# Editing a nanobody against a phage integrase family protein

The surface covered by this nanobody (VHH) was a largely helical face of a phage integrase family protein from Pseudomonadota, where hydrophobic side chains lay among charged and polar ones.

Target sequence, possibly one domain of the protein: MALTDIKIRQARAASKPIKLADSNGLYIEVKPNGSKLWRYRYRIAGKENVFAIGEYPKVSLHAARLARDNARALVRKGTHPAQARRREIAQTVEEAREPLKPSLTNGSTRRRDSGCPATTLRYPA

Starting nanobody: QVQLVESGGGLVQAEGSLRLSCLVSGDVDIDGPMGWYRQAPGKQREFVARIALFIPPSYADSVRGRFTISKDNSKKTLYLQMGSLQPEDTAVYYCRLLDDNSYWGQGTQVTVSS

Co-folded model of the target and the binder:
């Protein structure tokens, strides 16, 4: 049965986190400290992965479902959602610079995809 | 295979409004980031707005507060609601789909008269 806002607001964890499932790999993790975190579980090449969407209630049930659906479409193409989000954030930062100039810090360096080792981003998501 | 077709451009007086549409056709869901860009006469193409998958929409400073980007997945259509238009907004407006390949539309002319 799919989640409701009432179920999410009333959910409490005692000493250990609990997970409440919605559908299609979306769930919310309720921690003992009261934090409620949206996550999407998926597989690529047989390996299970988890994509962190954001925290309830800032990320609503509706928004989490949209993010899950967008992530699921990427997974069907073999793309990790976290990598796509990192690209979106990076592109936004680059476009903020573009109004200043088409300054080429290094115009011949186009290896960001192969040289991006970490999955952790400073930008809050 | 994938085509982006802009519409809704035209001539409008300053302080007026227009809504641009970008219809995506082909056997594809609009499941990638999308955006609007513009090119004024004698200038380089510049970013206007982007709607993303996982972060909030972003806008160029010159249009923030006046323009709103939105998307209707059921109609496979990207929109740009343009308000408080000024002559400086005169440009050809292009729709872009930032999937694996960056797809562009042909553009629609927006002309704002004083």
């Amino acid at each position: 049965m799919a989640l409701t806002d009432i179920k999410i607001r009333q959910a409490r964890a005692a000493s250990k986190p609990i997970k409440l499932a919605d559908s299609n790999g979306l769930y919310i993790e309720v921690k003992p400290n009261g934090s409620k975190l949206w996550r999407y579980r998926y597989r690529i090449a047989g390996k299970e992965n988890v994509f962190a969407i954001g925290e309830y209630p800032k990320v609503s049930l509706h928004a989490a479902r949209l993010a899950r659906d967008n992530a699921r479409a990427l997974v069907r193409k073999g793309t990790h959602p976290a990598q796509a989000r990192r690209r979106e954030i990076a592109q936004t930062v680059e476009e903020a610079r573009e109004p200043l100039k088409p300054s080429l810090t290094n115009g011949s360096t186009r290896r960001r995809d192969s040289g991006c080792p970490a999955t952790t981003l400073r930008y809050p998501a | 295979q994938v085509q982006l077709v802009e519409s809704g451009g035209g001539l409008v007086q300053a302080e007026g409004s227009l809504r641009l549409s970008c219809l995506v056709s082909g056997d594809v869901d609009i499941d990638g980031p999308m955006g609007w860009y513009r090119q004024a006469p004698g200038k380089q193409r510049e970013f206007v707005a982007r709607i993303a998958l996982f972060i909030p929409p972003s806008y160029a400073d010159s249009v923030r507060g006046r323009f709103t980007i939105s998307k209707d997945n059921s109609k496979k259509t990207l929109y740009l609601q343009m308000g408080s238009l000024q002559p400086e907004d005169t440009a050809v407006y292009y729709c872009r789909l930032l999937d694996d390949n960056s797809y562009w539309g042909q553009g629609t002319q927006v002309t704002v008269s004083s």

Residues are numbered sequentially along each chain, not by an antibody scheme. All structures and outcomes here came from computation, and none was checked by experiment.

At the start, the binder's CDR2 made most of the contacts, around target N70, L74 and E88. CDR1 reached target K77, CDR3 touched target Q91, and CDR2 and the framework met target E95. Each step edited the binder and was compared with the reference, the best design up to that point.

## Step 1: R50D + A52R + L53F

With R50D + A52R + L53F, all in CDR2, the nanobody was predicted to bind much more weakly. R50 had formed a salt bridge with target E95, A52 had rested against target E88, and L53 had packed on target N70 and L74. The variant had no reliable pose. Aspartate may have repelled E95, and the larger neighbours may have crowded the helices.

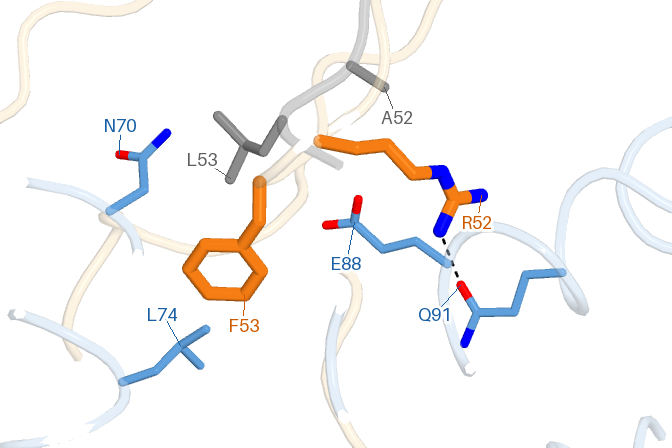
L53F and A52R beside target N70, L74, E88 and Q91, with old side chains gray, new ones orange and target residues blue. Only one of the repeated predictions is pictured each time, with dashes for its possible hydrogen bonds; the discussion ignores those that don't recur across predictions.

## Step 2: R50A + S58A

R50A + S58A also gave much weaker predicted binding, and the binder could not be placed with confidence. In CDR2, S58 had only grazed target T92, whereas R50 had engaged target Q91, T92 and E95. Losing the arginine's reach and charge was the likelier cause.

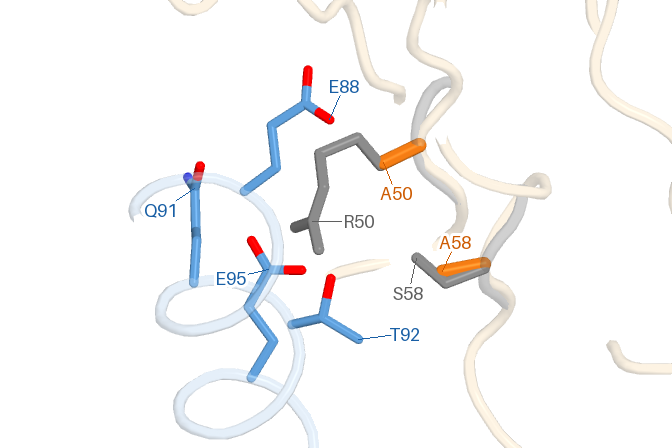
R50A and S58A near target E88, Q91, T92 and E95, with the variant laid onto the reference pose.

## Step 3: D31W + R50S + I55H

The D31W + R50S + I55H variant was predicted to bind more weakly. It removed the charges that had paired CDR1's D31 with target K77 and R50 with target E95. It also put a polar ring where I55 had packed on target E88 and I89. No dependable pose emerged to separate these effects.

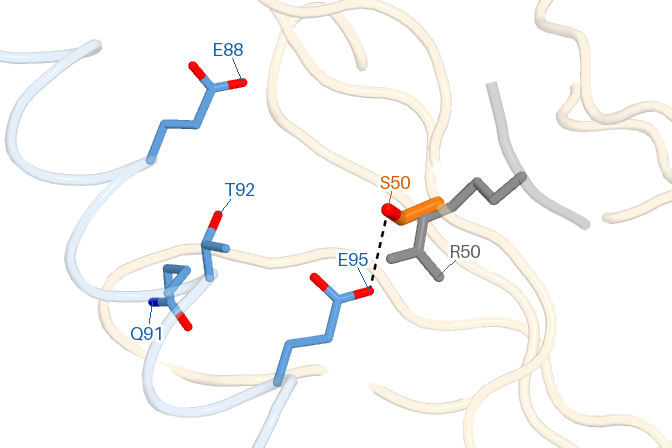
R50S near target E88, Q91, T92 and E95.

## Step 4: F54G + I55R

After F54G + I55R in CDR2, the model predicted much weaker binding. The F54 ring had nestled among target F51, A67, N70, A71, L74 and R85, a largely hydrophobic pocket that glycine could not fill. Arginine brought a charge to the contact with target I89. Either edit could have contributed, and the pose was uncertain.

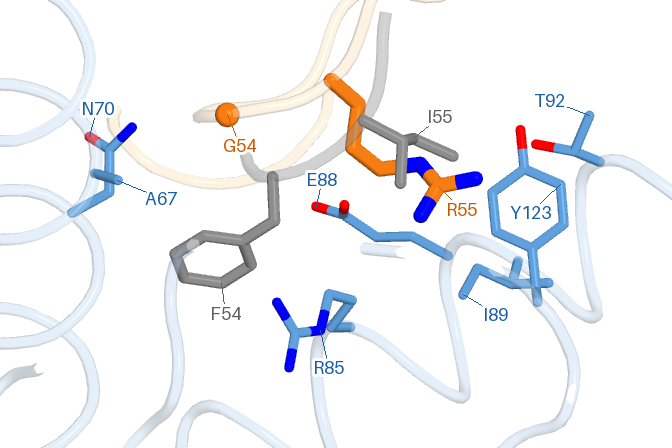
F54G and I55R, laid onto the reference pose, near target A67, N70, R85, E88, I89, T92 and Y123.

## Step 5: R50S + L98Q

R50S + L98Q was predicted to bind more weakly. S50 kept no steady contact with the target, while Q98 in CDR3 packed on target Q91 as leucine had. The binder shifted, gaining a salt bridge from D29 to target K77 but losing contacts with target A67, N70 and A73. The new bridge apparently did not make up for the losses.

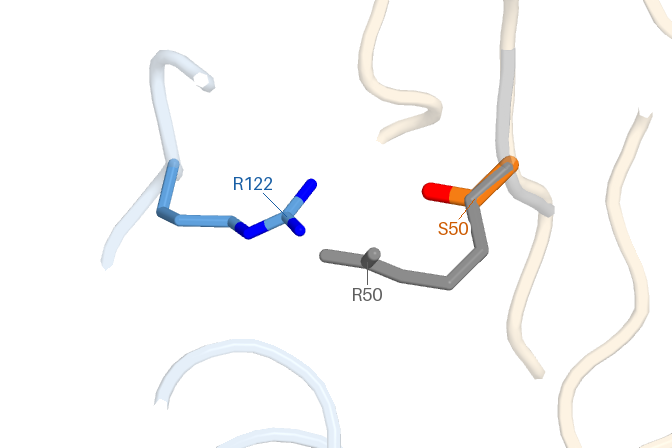
R50S with target R122, the old binder laid onto the new pose.

## Step 6: D31S + D99G

D31S + D99G left predicted binding about the same. In a shifted pose, S31 lacked the salt bridge to target K77 and only brushed target N70 and A73. Position 99 in CDR3 made no steady contact before or after. The bridge from position 31 therefore seemed dispensable here. The starting design remained the reference.

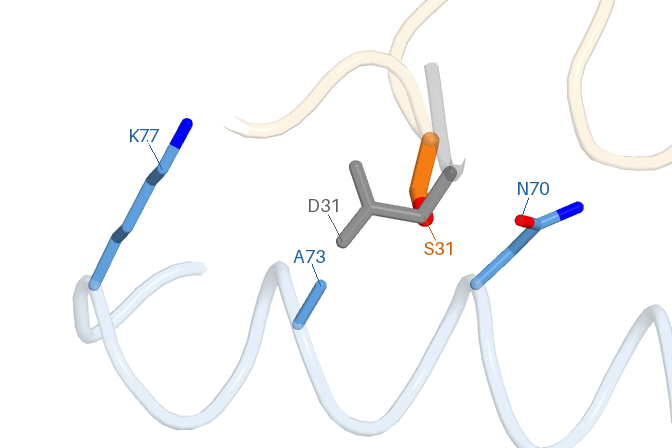
D31S near target N70, A73 and K77.

## Step 7: L98S + D99G

With L98S + D99G, the binder was predicted to bind more tightly. S98 still packed on target Q91 and added a hydrogen bond to target E95, which leucine's side chain could not offer. G99 lightly touched Q91. As the pose moved, binder D29 paired with target K77, F54 packed on target E88 and R96 on E95, while Y37 lost its bond to E95 and D31 left target A73.

D99G had brought no gain alongside D31S, which pointed toward the serine at 98, although neither edit was tested alone. Both were carried into the new reference.

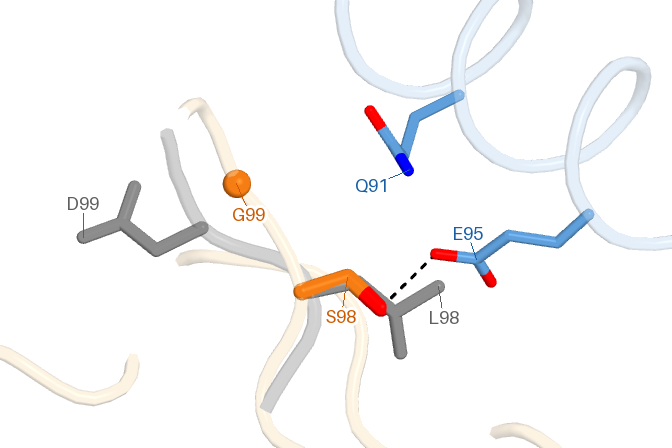
L98S and D99G near target Q91 and E95, with the old binder laid onto the new pose.

## Step 8: D29S + I55L

Predicted binding was much weaker for D29S + I55L. In CDR1, the salt bridge to target K77 became a hydrogen bond. L55 packed on target E88 and I89 as isoleucine had, but the pose shifted and binder F54 lost its packing on E88. The missing charge or leucine's different branching may have mattered, though such modest contact changes did not fully explain the drop.

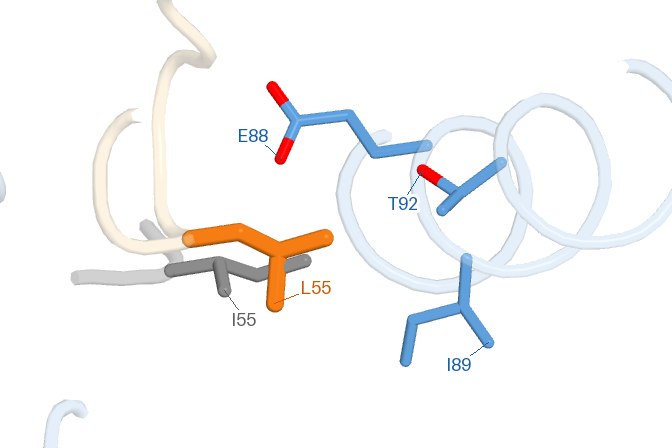
I55L beside target E88, I89 and T92.

## Step 9: P56F + N101R

P56F + N101R was predicted to bind more tightly. P56 in CDR2 had made no steady contact, but in the adjusted pose phenylalanine packed on target K58 and V59. In CDR3, N101 had grazed target R110, whereas arginine hydrogen-bonded to target S108. Both larger side chains probably helped by reaching unused surface, and this variant became the reference.

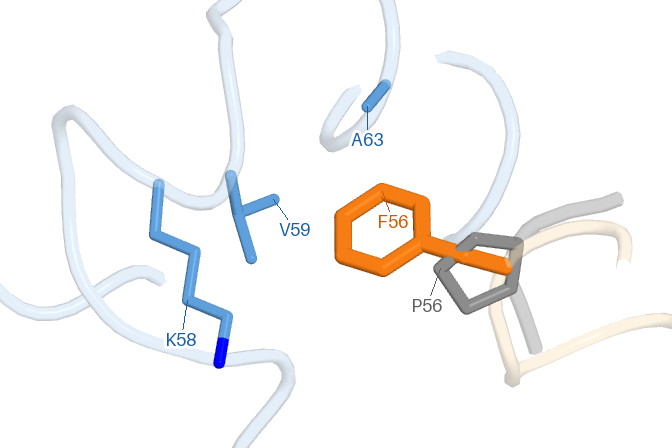
P56F near target K58, V59 and A63.

## Step 10: R50S + S98H

The R50S + S98H pair gave much weaker predicted binding. S50 lost the packing on target T92 and the salt bridge to target E95. H98 hydrogen-bonded to target Q91 and E95, and binder Y37 regained E95, but the shifted pose cost P33 its contact with Q91 and I55 its backbone bond to target E88. Extra hydrogen bonds seemed a poor substitute for the charge pair.

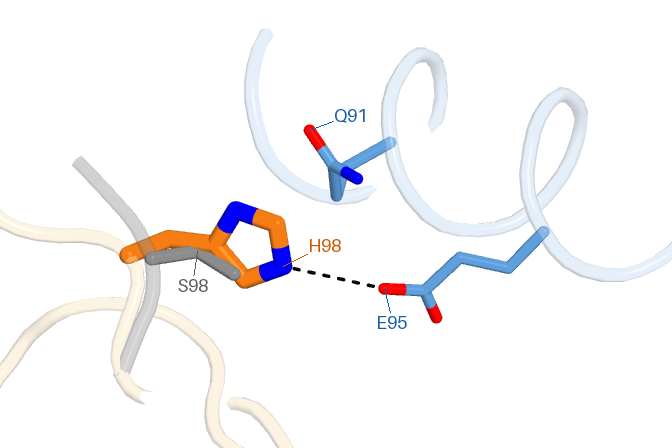
S98H beside target Q91 and E95, with the old binder laid onto the new pose.

## Step 11: G99P + R101K + Y103R

Changing CDR3 by G99P + R101K + Y103R produced a design predicted to bind much more weakly. Positions 101 and 103 both lost target S108, and P99 only skimmed target Q91 and E95. The binder moved: L53 gained packing on target E88, but I55 lost its backbone bond there and R96 lost its salt bridge to E95. Proline's rigidity may have reshaped the loop.

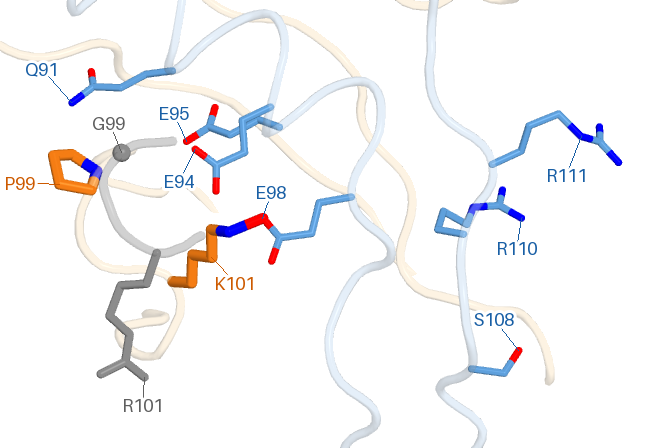
R101K and G99P near target Q91, E94, E95, E98, S108, R110 and R111.

## Step 12: A52I + Y103W

For A52I + Y103W, the prediction was much weaker binding, with no trustworthy pose. A52 had lain against target E88 and Y103 against target S108. Both edits added bulk at existing contacts, so crowding was a plausible explanation.

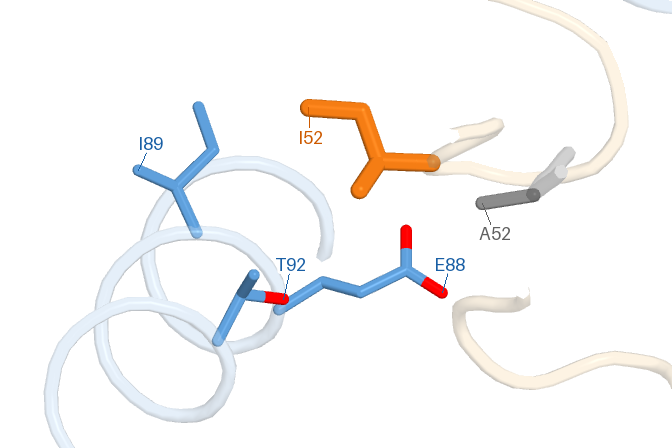
A52I near target E88, I89 and T92.

## Step 13: R50Y + L53R + D100Q

R50Y + L53R + D100Q was predicted to bind much more weakly. Y50 hydrogen-bonded to target T92 and E95 but could not form a salt bridge. R53 kept leucine's contacts and added a bridge to target E88, while position 100 in CDR3 stayed clear of the target. In the shifted pose, binder R45 gained target L100, but P33, F54 and I55 lost contacts with target Q91, A67 and E88, respectively. A positive charge at 53 apparently could not stand in for one at 50.

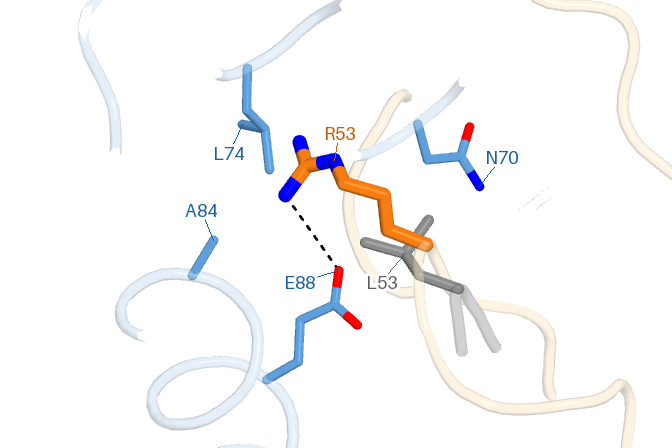
L53R beside target N70, L74, A84 and E88.

## Step 14: F54L + R96K

Much weaker binding was predicted for F54L + R96K. L54 touched target P81 and A84 but no longer reached target F51 and A67, suggesting that it filled the pocket less well. K96 in CDR3 kept the salt bridge to target E95 but lost the one to target E98, perhaps because lysine lacks arginine's broad charged tip. The pose shifted, and binder D29 lost its bridge to target K77.

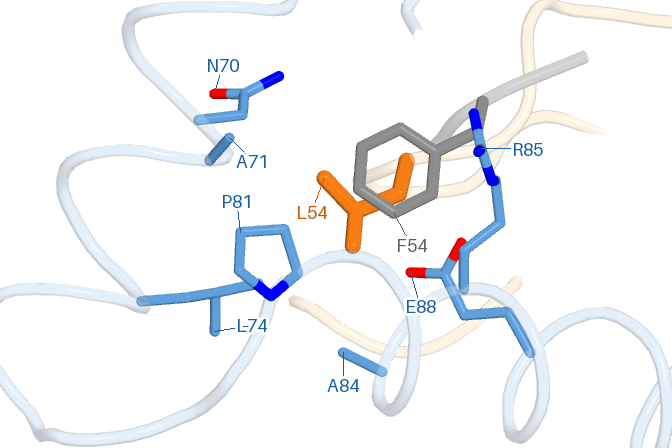
F54L among target N70, A71, L74, P81, A84, R85 and E88.

## Step 15: D31E + F54W + F56W

The D31E + F54W + F56W variant was predicted to bind more tightly. E31 kept the salt bridge to target K77 but no longer packed on target L74. W54 retained the pocket contacts, added target Y123 and formed a backbone-to-backbone hydrogen bond with target R122. W56 left target K58 and V59 to pack on target T120 and R122, and it bonded to the backbone of target T120 and L121.

In the new pose, binder A52 made a backbone bond to R122 and I55 packed on target T92 and T119, although L53 lost its bond to target N70. The broad tryptophan rings probably helped CDR2 hold the target's C-terminal loop alongside the helices. All three edits entered the reference together.

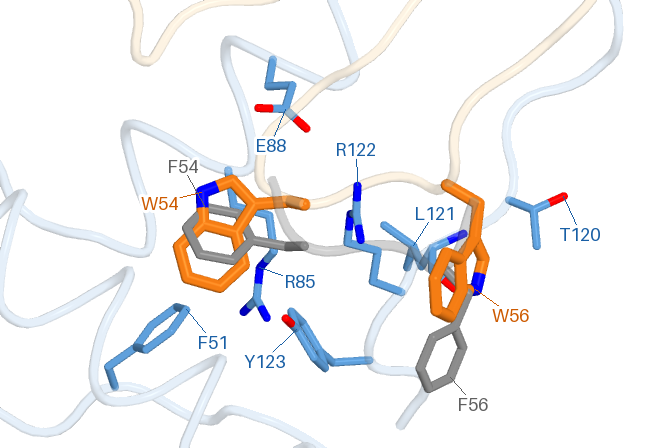
F54W and F56W among target F51, R85, E88, T120, L121, R122 and Y123.

## Step 16: D29W + R50L

With D29W + R50L, predicted binding became much weaker and the pose could not be settled. Hydrophobic side chains replaced the partners of target K77 and E95, presumably leaving both charges less well satisfied.

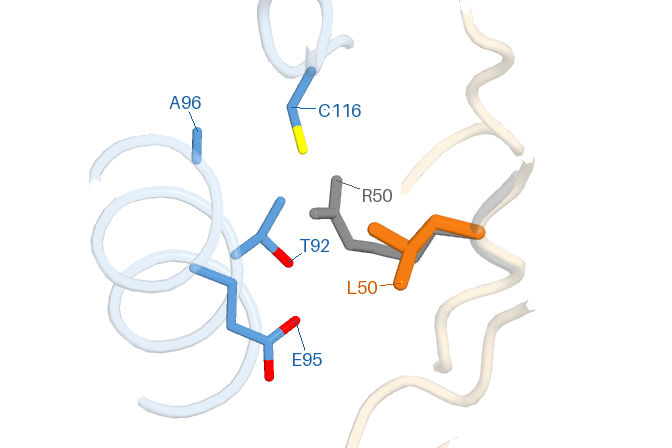
R50L near target T92, E95, A96 and C116, with the variant laid onto the reference pose.

## Step 17: R50D + A52F

R50D + A52F was predicted to bind much more weakly, without a credible pose. R50 had paired with target E95, and A52 had sat close to target E88 and R122. Charge repulsion and crowding by the ring were both likely.

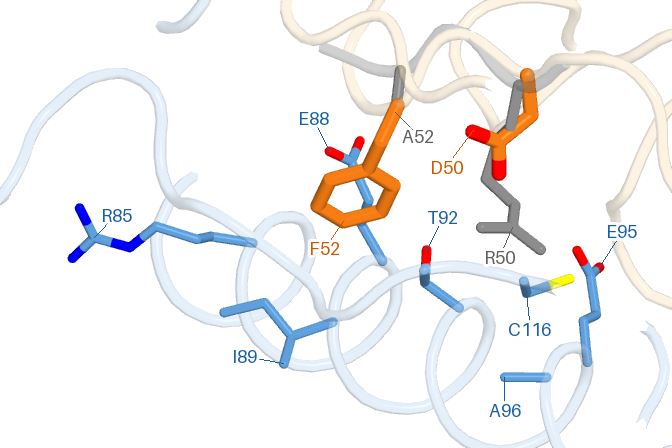
A52F and R50D, laid onto the reference pose, near target R85, E88, I89, T92, E95, A96 and C116.

## The final design

The best design came from step 15 and differed from the start by D31E + F54W + P56W + L98S + D99G + N101R. It was predicted to bind much more tightly than the starting nanobody, with a confidently modelled interface.

Final nanobody: QVQLVESGGGLVQAEGSLRLSCLVSGDVDIEGPMGWYRQAPGKQREFVARIALWIWPSYADSVRGRFTISKDNSKKTLYLQMGSLQPEDTAVYYCRLSGDRSYWGQGTQVTVSS

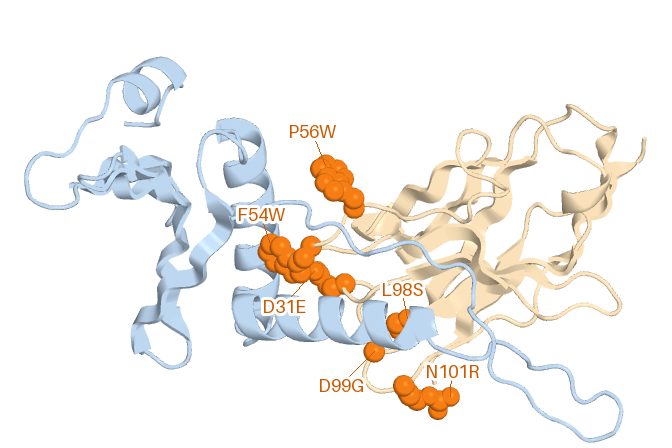
The final complex, with the target pale blue, the binder pale orange and side chains that differ from the start as orange spheres.

## What this target wants from a binder

The predictions favored an interface centred on CDR2. Binder position 54 suited a large aromatic ring in the pocket lined by target F51, A67, A71 and L74, and tryptophan at 56 extended the contact to the target's C-terminal loop. Between and beside them, L53 and I55 supplied aliphatic packing and backbone bonds to target E88 and R122, while position 52 did best as a small alanine.

Around this core, the predictions favored complementary charges: binder R50 against target E95, R96 against target E95 and E98, and D29 against target K77. The acid at 31 seemed less important. Serine at 98 offered a compact hydrogen-bond donor to E95.

The edits to avoid, on these predictions, were replacing R50, enlarging A52, shrinking the ring at 54, and altering I55 or the charge at 29. Because edits always came in groups, these preferences remain inferences, best supported at position 50, where every variant lacking arginine was predicted to bind more weakly.